Q: The target is a PqqD family protein from Nitrososphaerota: MEEVRIARKGGVVRDEEGKLLLVNEDNEAYIASEMVVYIWNACDGKTLDELTKEIAEAVNRDAGEVKEALSELIGKLKEAKLVEYTAP

The starting antibody Fv, numbered sequentially along each chain, is: VH: QVQLVQSGAEVKKPGASVKVSCKASGYTFTSYVMHWVRQAPGQGLEWMGYIIPNFGSTKYAQNFQDRVTMTRDTSISTAYMELSRLRSDDTAVYYCAREGSYGGPSPYSPYWGQGTTVTVSS VL: DIVMSQSPSSLSASVGDRVTITCKSSQSIDDDLDGFLFVAWYQQKPGKSPKLLIYWRNKLESGVPDRFSGSGSGTDFTLTISSLQPEDFATYYCQQVYNGYTFGQGTKLEIK

This is the structural model for those sequences.
């Protein structure tokens, strides 16, 4: 539908073993890969389509395939309170 | 301004130890990983390890594992690298380097100290 | 450990030339969505500390001129300077962080 924009929430830290954790504003921590942290950072201020274009070009993959994977990931990040949608 | 100021040059004999300090300012010391990298004369960069200052936990390159110790003192925002059982091929410039932020160039190092020359000679 | 092999070891070029420096990893550091995250390029001038130029294969660090660019995947990565300037003479290092934190041996760029 209309072009909502994604805003990232929370922050990232390393644990004692050096693993990356995304931490929401409720202080709930989620283990994240380097790619997940990159996408979480890159999504800020973008629509899903804009994010899809950036990631598909970066990984040299089909935009439709990338959009499906990103839509699922953004949904999980929203459920974890690590992103929110904002109106244009 | 982010600034990393290292201790002065050292001359050591083989078998001795050296401890290089790196005083950080301009940022929250405990929020960023600190790396140590050395460079022998005329040679390239060699990664030695890192310390996570908030925890004091470390990861060392395999070929330094048994001779290097990285520590920090959070009360004075200072990281330390100690290399023991020195030999002549440890002659190098030793750098501390702060990791970038996670919204930016992490795990790469946008900020470097000025370097500390360590000379090991008999 | 992953070895990063740079080529050439040194080169001379004129102001305005297009210059390409290659870095080859001993094993693939490509992964479907992750591969580009693991390579960076540094510049070091004589007597100075290294300076981060490019991270995540092709993203410019703040303040780095857009004549610098990076590319590559799998085992082959390149740094390109599209129009060489006098201040670009330096030694350039690639770094991988896929497994360990290994630098290439360096490429010395001299301006004719």

A: All structures and binding outcomes here are computed predictions, not laboratory measurements.

Q: What happens with heavy-chain S57→G + G103→P?

A: S57, in CDR-H2, rests against target E16 and hydrogen-bonds to its backbone, while the backbone of G103, in CDR-H3, bonds to target N41. The pair is expected to hurt, so the starting sequence remains the working design. No reliable binding pose emerges. Glycine removes the serine hydroxyl and proline restricts a flexible backbone, and either could be responsible.

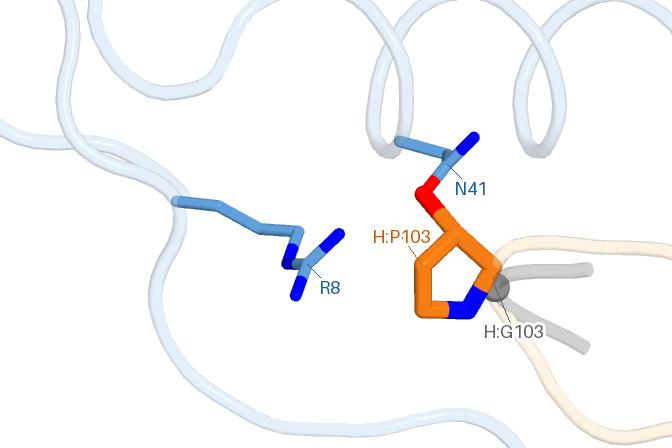
Heavy-chain G103→P is shown near target R8 and N41, with the old residue gray, the new one orange and the target's residues blue. Dashes in these pictures mark polar contacts in a single prediction; some don't hold up in repeat predictions, and the text doesn't count them.

Q: What about light-chain L37→D + E61→Q?

A: L37, in CDR-L1, lies against target E34, M35 and Y38, whereas E61, in CDR-L2, has no consistent contact. This candidate is predicted to destabilize the complex and is dropped. Its placement is uncertain, but aspartate would put a negative charge beside target E34 and remove nonpolar surface, making it the likelier cause.

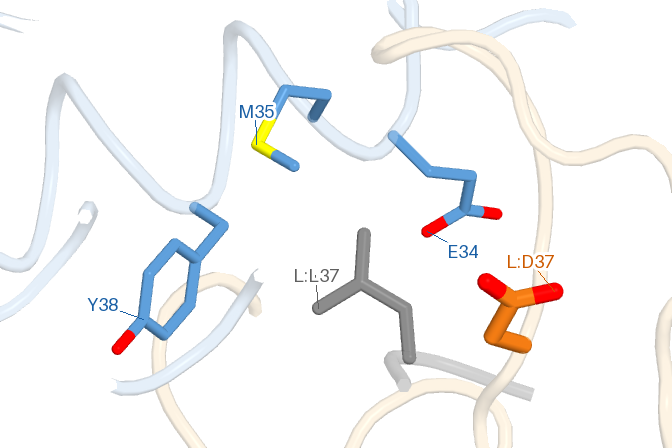
Light-chain L37→D is overlaid on the earlier pose beside target E34, M35 and Y38.

Q: How does heavy-chain F55→N + light-chain L33→G fare?

A: F55, in CDR-H2, leans on target D15 and E16, and L33, in CDR-L1, meets target M35 and V59. Replacing both is expected to hurt badly, and the antibody has no dependable position on the target. Each substitution removes a large hydrophobic side chain, so lost packing is a plausible explanation.

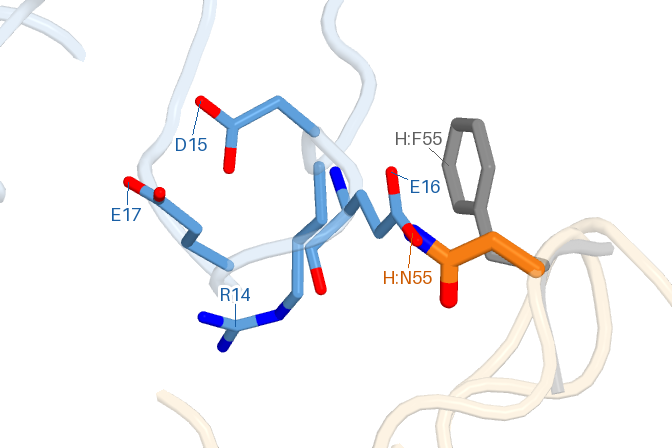
Heavy-chain F55→N is overlaid on the earlier pose beside target R14, D15, E16 and E17.

Q: And heavy-chain P105→G + light-chain V97→T?

A: Neither P105 in CDR-H3 nor V97 in CDR-L3 consistently touches the target. Together the substitutions are predicted to stabilize the complex, and this becomes the working design.

The new residues make no lasting contact either, but others rearrange. Heavy-chain Y102 gains packing against target V37 and loses it against R14, and the backbone bond from heavy-chain G103 moves from target N41 to R8. Light-chain W56 picks up target N41, while light-chain L33 leaves target M35. Glycine may let CDR-H3 settle differently, though threonine could also contribute.

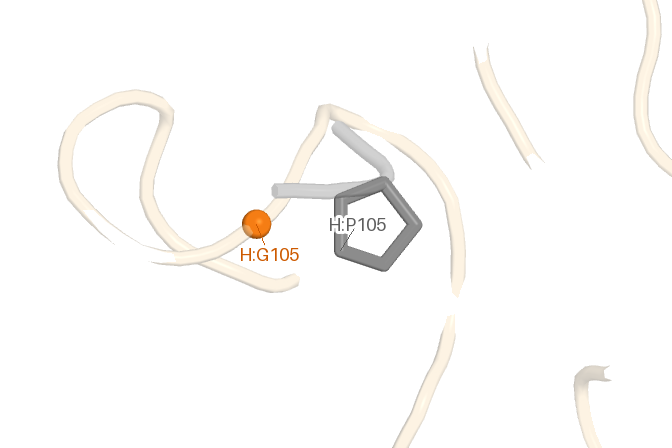
Heavy-chain P105→G is shown with no target residue close enough to draw.

Q: What does heavy-chain Y102→M + light-chain F36→W do?

A: Y102, in CDR-H3, sits against target V12, L20 and V37 and hydrogen-bonds to R14. F36, in CDR-L1, contacts target M35, Y38, A58 and V59. The candidate is predicted to destabilize the complex greatly, with no trustworthy pose. Methionine lacks tyrosine's ring and hydroxyl, and tryptophan may be too bulky for the phenylalanine's site, but their effects cannot be separated.

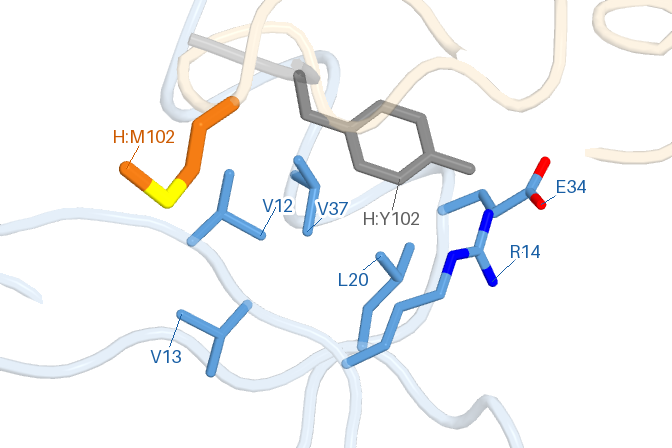
Heavy-chain Y102→M appears among target V12, R14, L20 and V37.

Q: What comes of heavy-chain I52→H + F55→N?

A: Both are in CDR-H2, where I52 grazes the target stretch from D15 to G18 and F55 covers target D15 and E16. This is expected to hurt severely, and the new contacts cannot be assigned. F55→N has now fared poorly with different partners, which suggests the ring matters without isolating its effect.

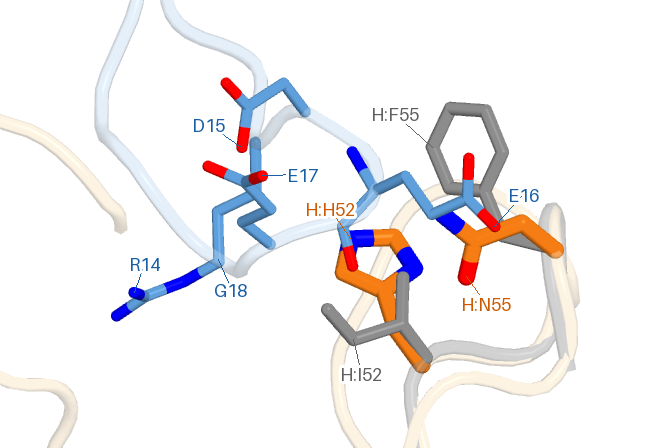
Heavy-chain I52→H + F55→N is overlaid on the earlier pose along target R14 through G18.

Q: How about heavy-chain S57→A + light-chain R57→N?

A: Both original residues hydrogen-bond to the target's backbone, the serine at E16 and the CDR-L2 arginine at A58. The prediction is that these substitutions strongly destabilize the complex, leaving its arrangement unclear. Alanine has no hydroxyl to offer and asparagine has much less reach than arginine, so both bonds may be lost.

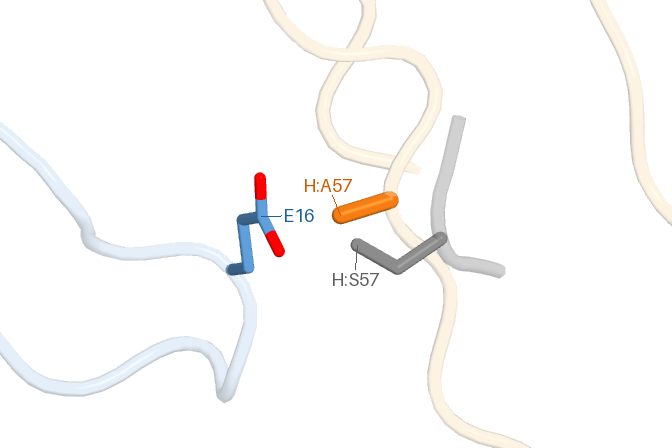
Heavy-chain S57→A is shown next to target E16.

Q: What is predicted for heavy-chain E99→D + light-chain D34→F?

A: E99, in CDR-H3, forms a salt bridge with target R14, and D34, in CDR-L1, only brushes target M35. The combination is expected to hurt a great deal, and no binding mode is well supported. Aspartate keeps the charge but is a carbon shorter, perhaps too short for the bridge. The phenylalanine's own effect is unknown.

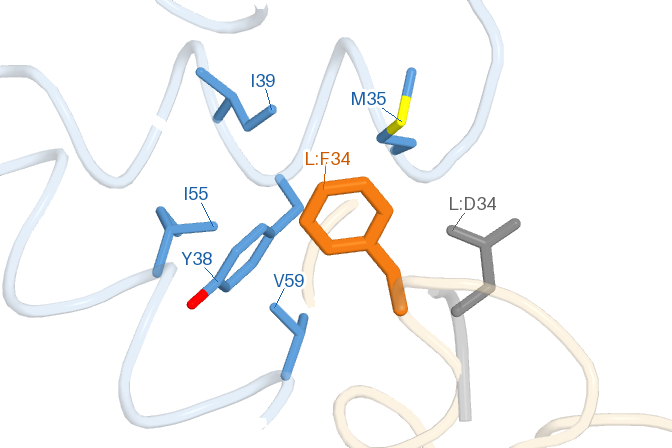
Light-chain D34→F appears with target M35, Y38, I39, I55 and V59.

Q: And heavy-chain G103→W + light-chain F38→Y?

A: The backbone of G103 bonds to target R8, and F38, in CDR-L1, rests on target E34. This pair is predicted to destabilize the complex and is not kept. Tryptophan retains the backbone bond and adds packing against target R8 and W40, while tyrosine still meets target E34. The contacts do not explain the decline, and they show that added packing need not improve a design.

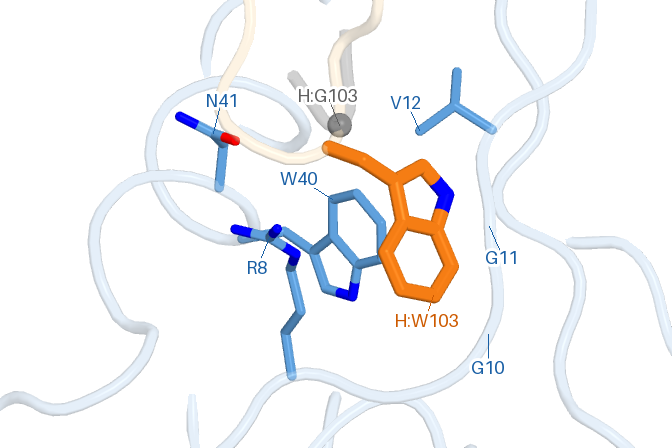
Heavy-chain G103→W is shown near target R8, V12, W40 and N41.

Q: What follows from heavy-chain Y102→F + P107→E?

A: Y102 combines nonpolar contact at target V12, L20 and V37 with its bond to target R14. P107, further along CDR-H3, has no regular target partner. These substitutions are expected to hurt substantially, and the pose becomes uncertain. The missing tyrosine hydroxyl may matter, although exchanging proline for a charged, more flexible residue could also disturb the loop.

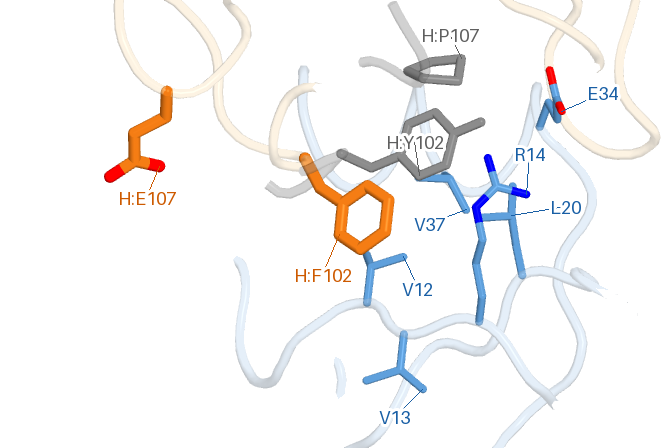
Heavy-chain Y102→F + P107→E is overlaid on the earlier pose near target V12, R14, L20, E34 and V37.

Q: What about heavy-chain Y102→H + light-chain D34→I?

A: The tyrosine occupies that same patch beside target R14, and the aspartate skims target M35. This candidate is predicted to destabilize the complex sharply, with no contacts that can be trusted. Histidine is smaller and more polar than tyrosine and probably suits the target's valines and leucine less well, though isoleucine may share the blame.

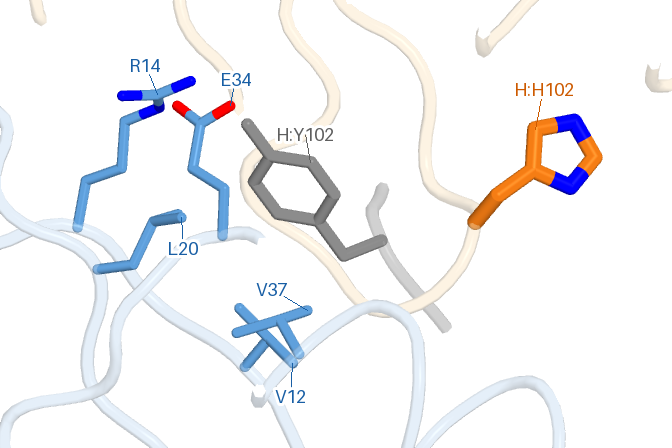
Heavy-chain Y102→H is overlaid on the earlier pose among target V12, R14, L20, E34 and V37.

Q: How does light-chain F36→N + F38→R turn out?

A: F36 lies across target M35, Y38, A58 and V59, and F38 touches target E34. The change is expected to hurt heavily, and no convincing pose is found. Arginine might seem a natural partner for that glutamate, but replacing both rings with polar groups probably strips away the surface that fits these helical target residues.

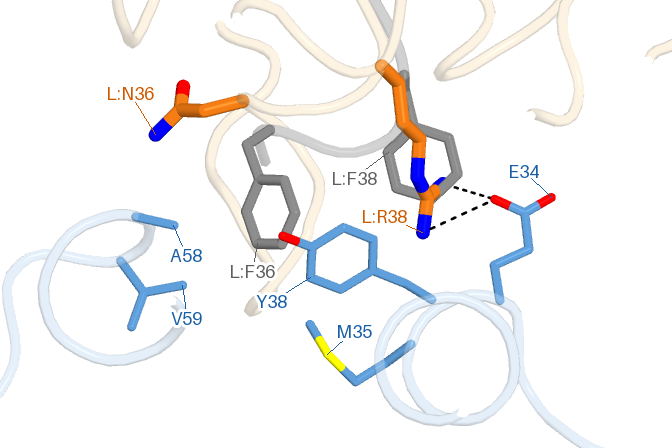
Light-chain F36→N + F38→R appears with target E34, M35, Y38, A58 and V59.

Q: What happens with light-chain L33→P + D34→Y?

A: L33 now contacts target V59 and R61, while D34 has only its glancing contact with target M35. The pair is expected to help, and both substitutions join the working design.

Proline makes no persistent contact, but tyrosine settles against target M35 and V59. Light-chain F38 also gains target M35, as light-chain L37 leaves target E34 and Y38. In the heavy chain, G104 gains a backbone bond to target N41 and G103 loses its bond to target R8.

A ring plausibly suits this hydrophobic patch better than a carboxylate, and proline may shape the loop to present it. Phenylalanine and isoleucine at light-chain position 34 appear in much poorer candidates, but alongside changes to heavy-chain E99 or Y102 that could mask a benefit.

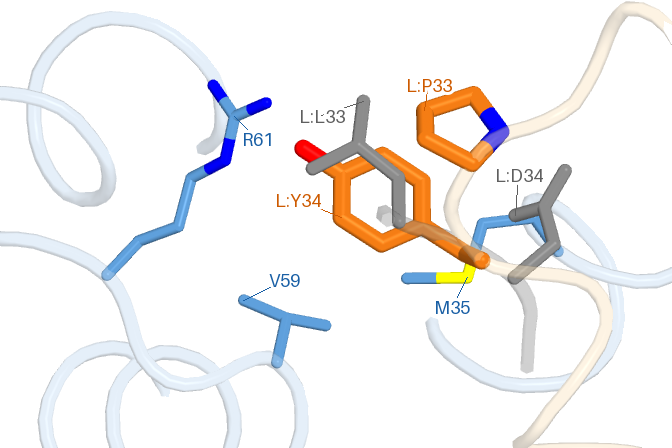
Light-chain L33→P + D34→Y is shown with target M35, V59 and R61.

Q: And heavy-chain F55→Y + S57→N?

A: F55 still covers target D15 and E16, and S57 both touches target E16 and bonds to its backbone. The substitutions are predicted to destabilize the complex markedly. The new residues keep the same packing partners, but asparagine does not make the hydrogen bond. That bond may depend on serine's short reach, although a cost from the added tyrosine hydroxyl cannot be excluded.

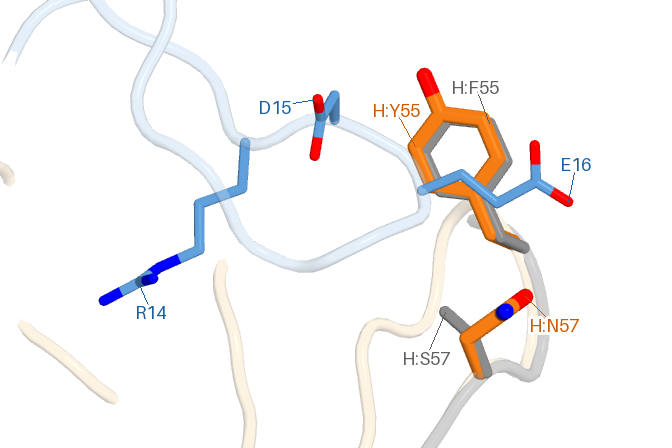
Heavy-chain F55→Y + S57→N appears beside target R14, D15 and E16.

Q: What does heavy-chain Y102→P + light-chain Y101→F do?

A: In the working design, Y102 contacts target V12, L20, E34 and V37, hydrogen-bonds to target R14 and uses its backbone to bond to target N41. Y101, in CDR-L3, just grazes target R14. This candidate is expected to hurt greatly.

The pose shifts, leaving proline only a faint contact with target V12 and phenylalanine no steady one. Heavy-chain E99, G104 and Y108 lose their polar links to target R14, N41 and E34, respectively. Heavy-chain I52 and G103 now engage target R14, and light-chain L37 regains target Y38, apparently without compensating. This suggests that Y102 helps hold CDR-H3 in place.

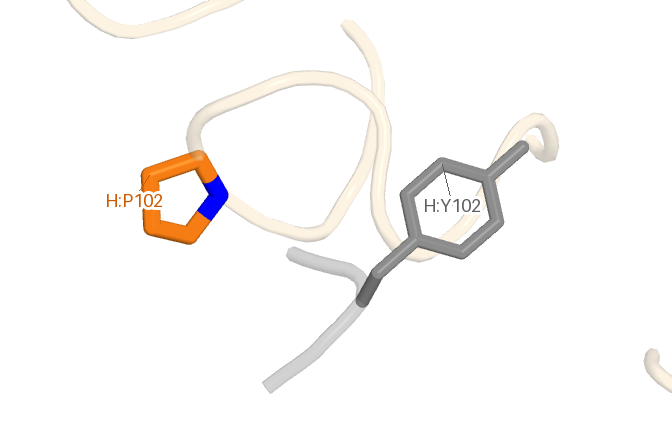
Heavy-chain Y102→P is shown with the old binder laid onto the new pose and no target residue near enough to draw.

Q: How about heavy-chain G105→P + light-chain D31→L?

A: Neither G105 nor the CDR-L1 residue D31 has a sustained target contact. The pair is predicted to destabilize the complex severely. The replacements also stay off the target, yet heavy-chain Y102 loses its packing against target E34 and V37 and its backbone bond to target N41, which bonds to heavy-chain G103 instead. Restoring proline thus partly reverses the earlier rearrangement, supporting a role for loop shape, though leucine may contribute.

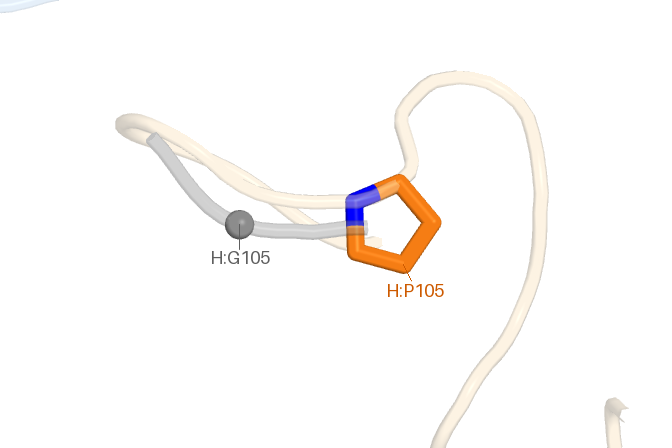
Heavy-chain G105→P is shown with the old binder laid onto the new pose and no target residue within drawing range.

Q: What is the outlook for heavy-chain S57→K + G104→L?

A: S57 bonds to the backbone of target E16, and the backbone of G104 bonds to target N41. Changing both is expected to hurt badly, and the binding geometry is unresolved. Lysine complements the glutamate's charge but is probably too long to reproduce serine's bond, while leucine may crowd or constrain CDR-H3.

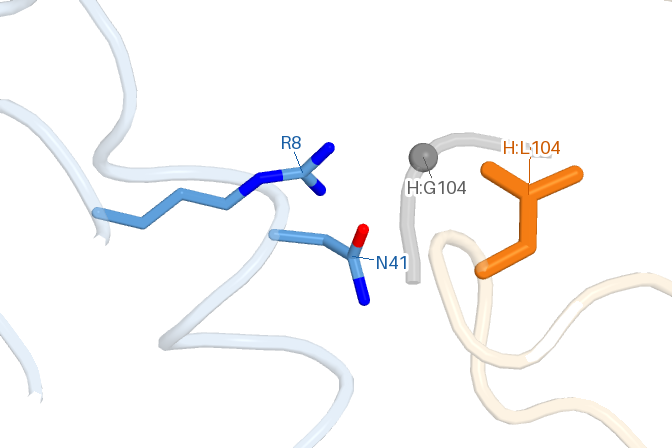
Heavy-chain G104→L is overlaid on the earlier pose near target R8 and N41.

Q: And heavy-chain F55→R + S57→R?

A: F55 lies on target D15 and E16, with S57 holding the backbone of that glutamate. The arginines are predicted to destabilize the complex strongly, and no credible pose remains. Although this target stretch is acidic, close fit seems to matter more than opposite charge, and nearby target R14 could repel the added arginines.

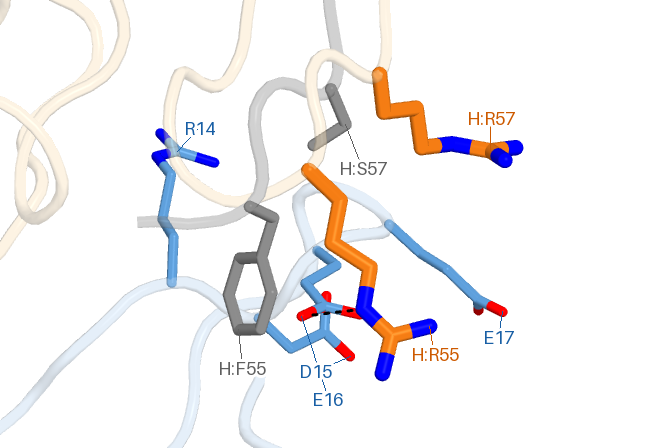
Heavy-chain F55→R + S57→R appears with target R14, D15, E16 and E17.

Q: Which design comes out best overall?

A: It is the working design carrying heavy-chain P105→G + light-chain L33→P + D34→Y + V97→T. Relative to the start, these substitutions are predicted to stabilize the complex greatly, and the interface is modelled with confidence.

Its sequence is: VH: QVQLVQSGAEVKKPGASVKVSCKASGYTFTSYVMHWVRQAPGQGLEWMGYIIPNFGSTKYAQNFQDRVTMTRDTSISTAYMELSRLRSDDTAVYYCAREGSYGGGSPYSPYWGQGTTVTVSS VL: DIVMSQSPSSLSASVGDRVTITCKSSQSIDDDPYGFLFVAWYQQKPGKSPKLLIYWRNKLESGVPDRFSGSGSGTDFTLTISSLQPEDFATYYCQQTYNGYTFGQGTKLEIK

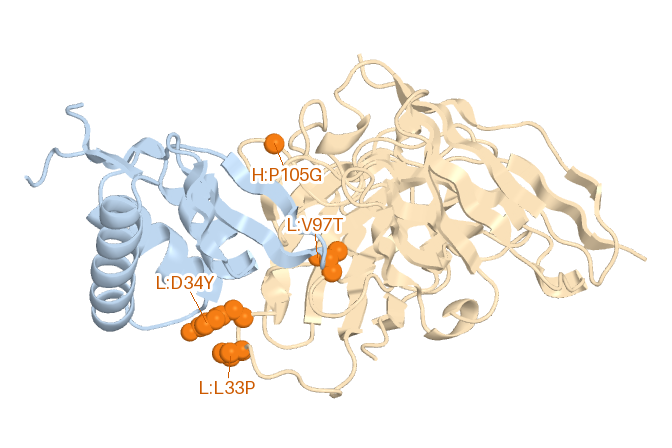
The whole final complex is shown with the target pale blue, the binder pale orange and the side chains that differ from the start as orange spheres.

Q: What does this target want from a binder?

A: In the heavy chain, the predictions favor tyrosine at 102, covering target V12, L20 and V37 while bonding to R14, and glutamate at 99 for the salt bridge to that arginine. They favor phenylalanine at 55 and serine at 57 against target D15 and E16, with glycines at 104 and 105 probably letting CDR-H3 fit near target N41.

In the light chain, they favor aromatic residues at 34, 36 and 38 over the helical surface around target M35, Y38 and V59, accompanied by proline at 33 and threonine at 97. Light-chain W56 and heavy-chain Y108 hydrogen-bond to target E34, and light-chain K59 forms a salt bridge with target E54, though no candidate varies those binder positions.

Because the substitutions come in pairs, single-position preferences remain inferences. Even so, the predictions argue against trading contact rings for small or charged side chains, enlarging or stiffening the CDR-H3 glycines, and adding positive charge simply because the target nearby is acidic.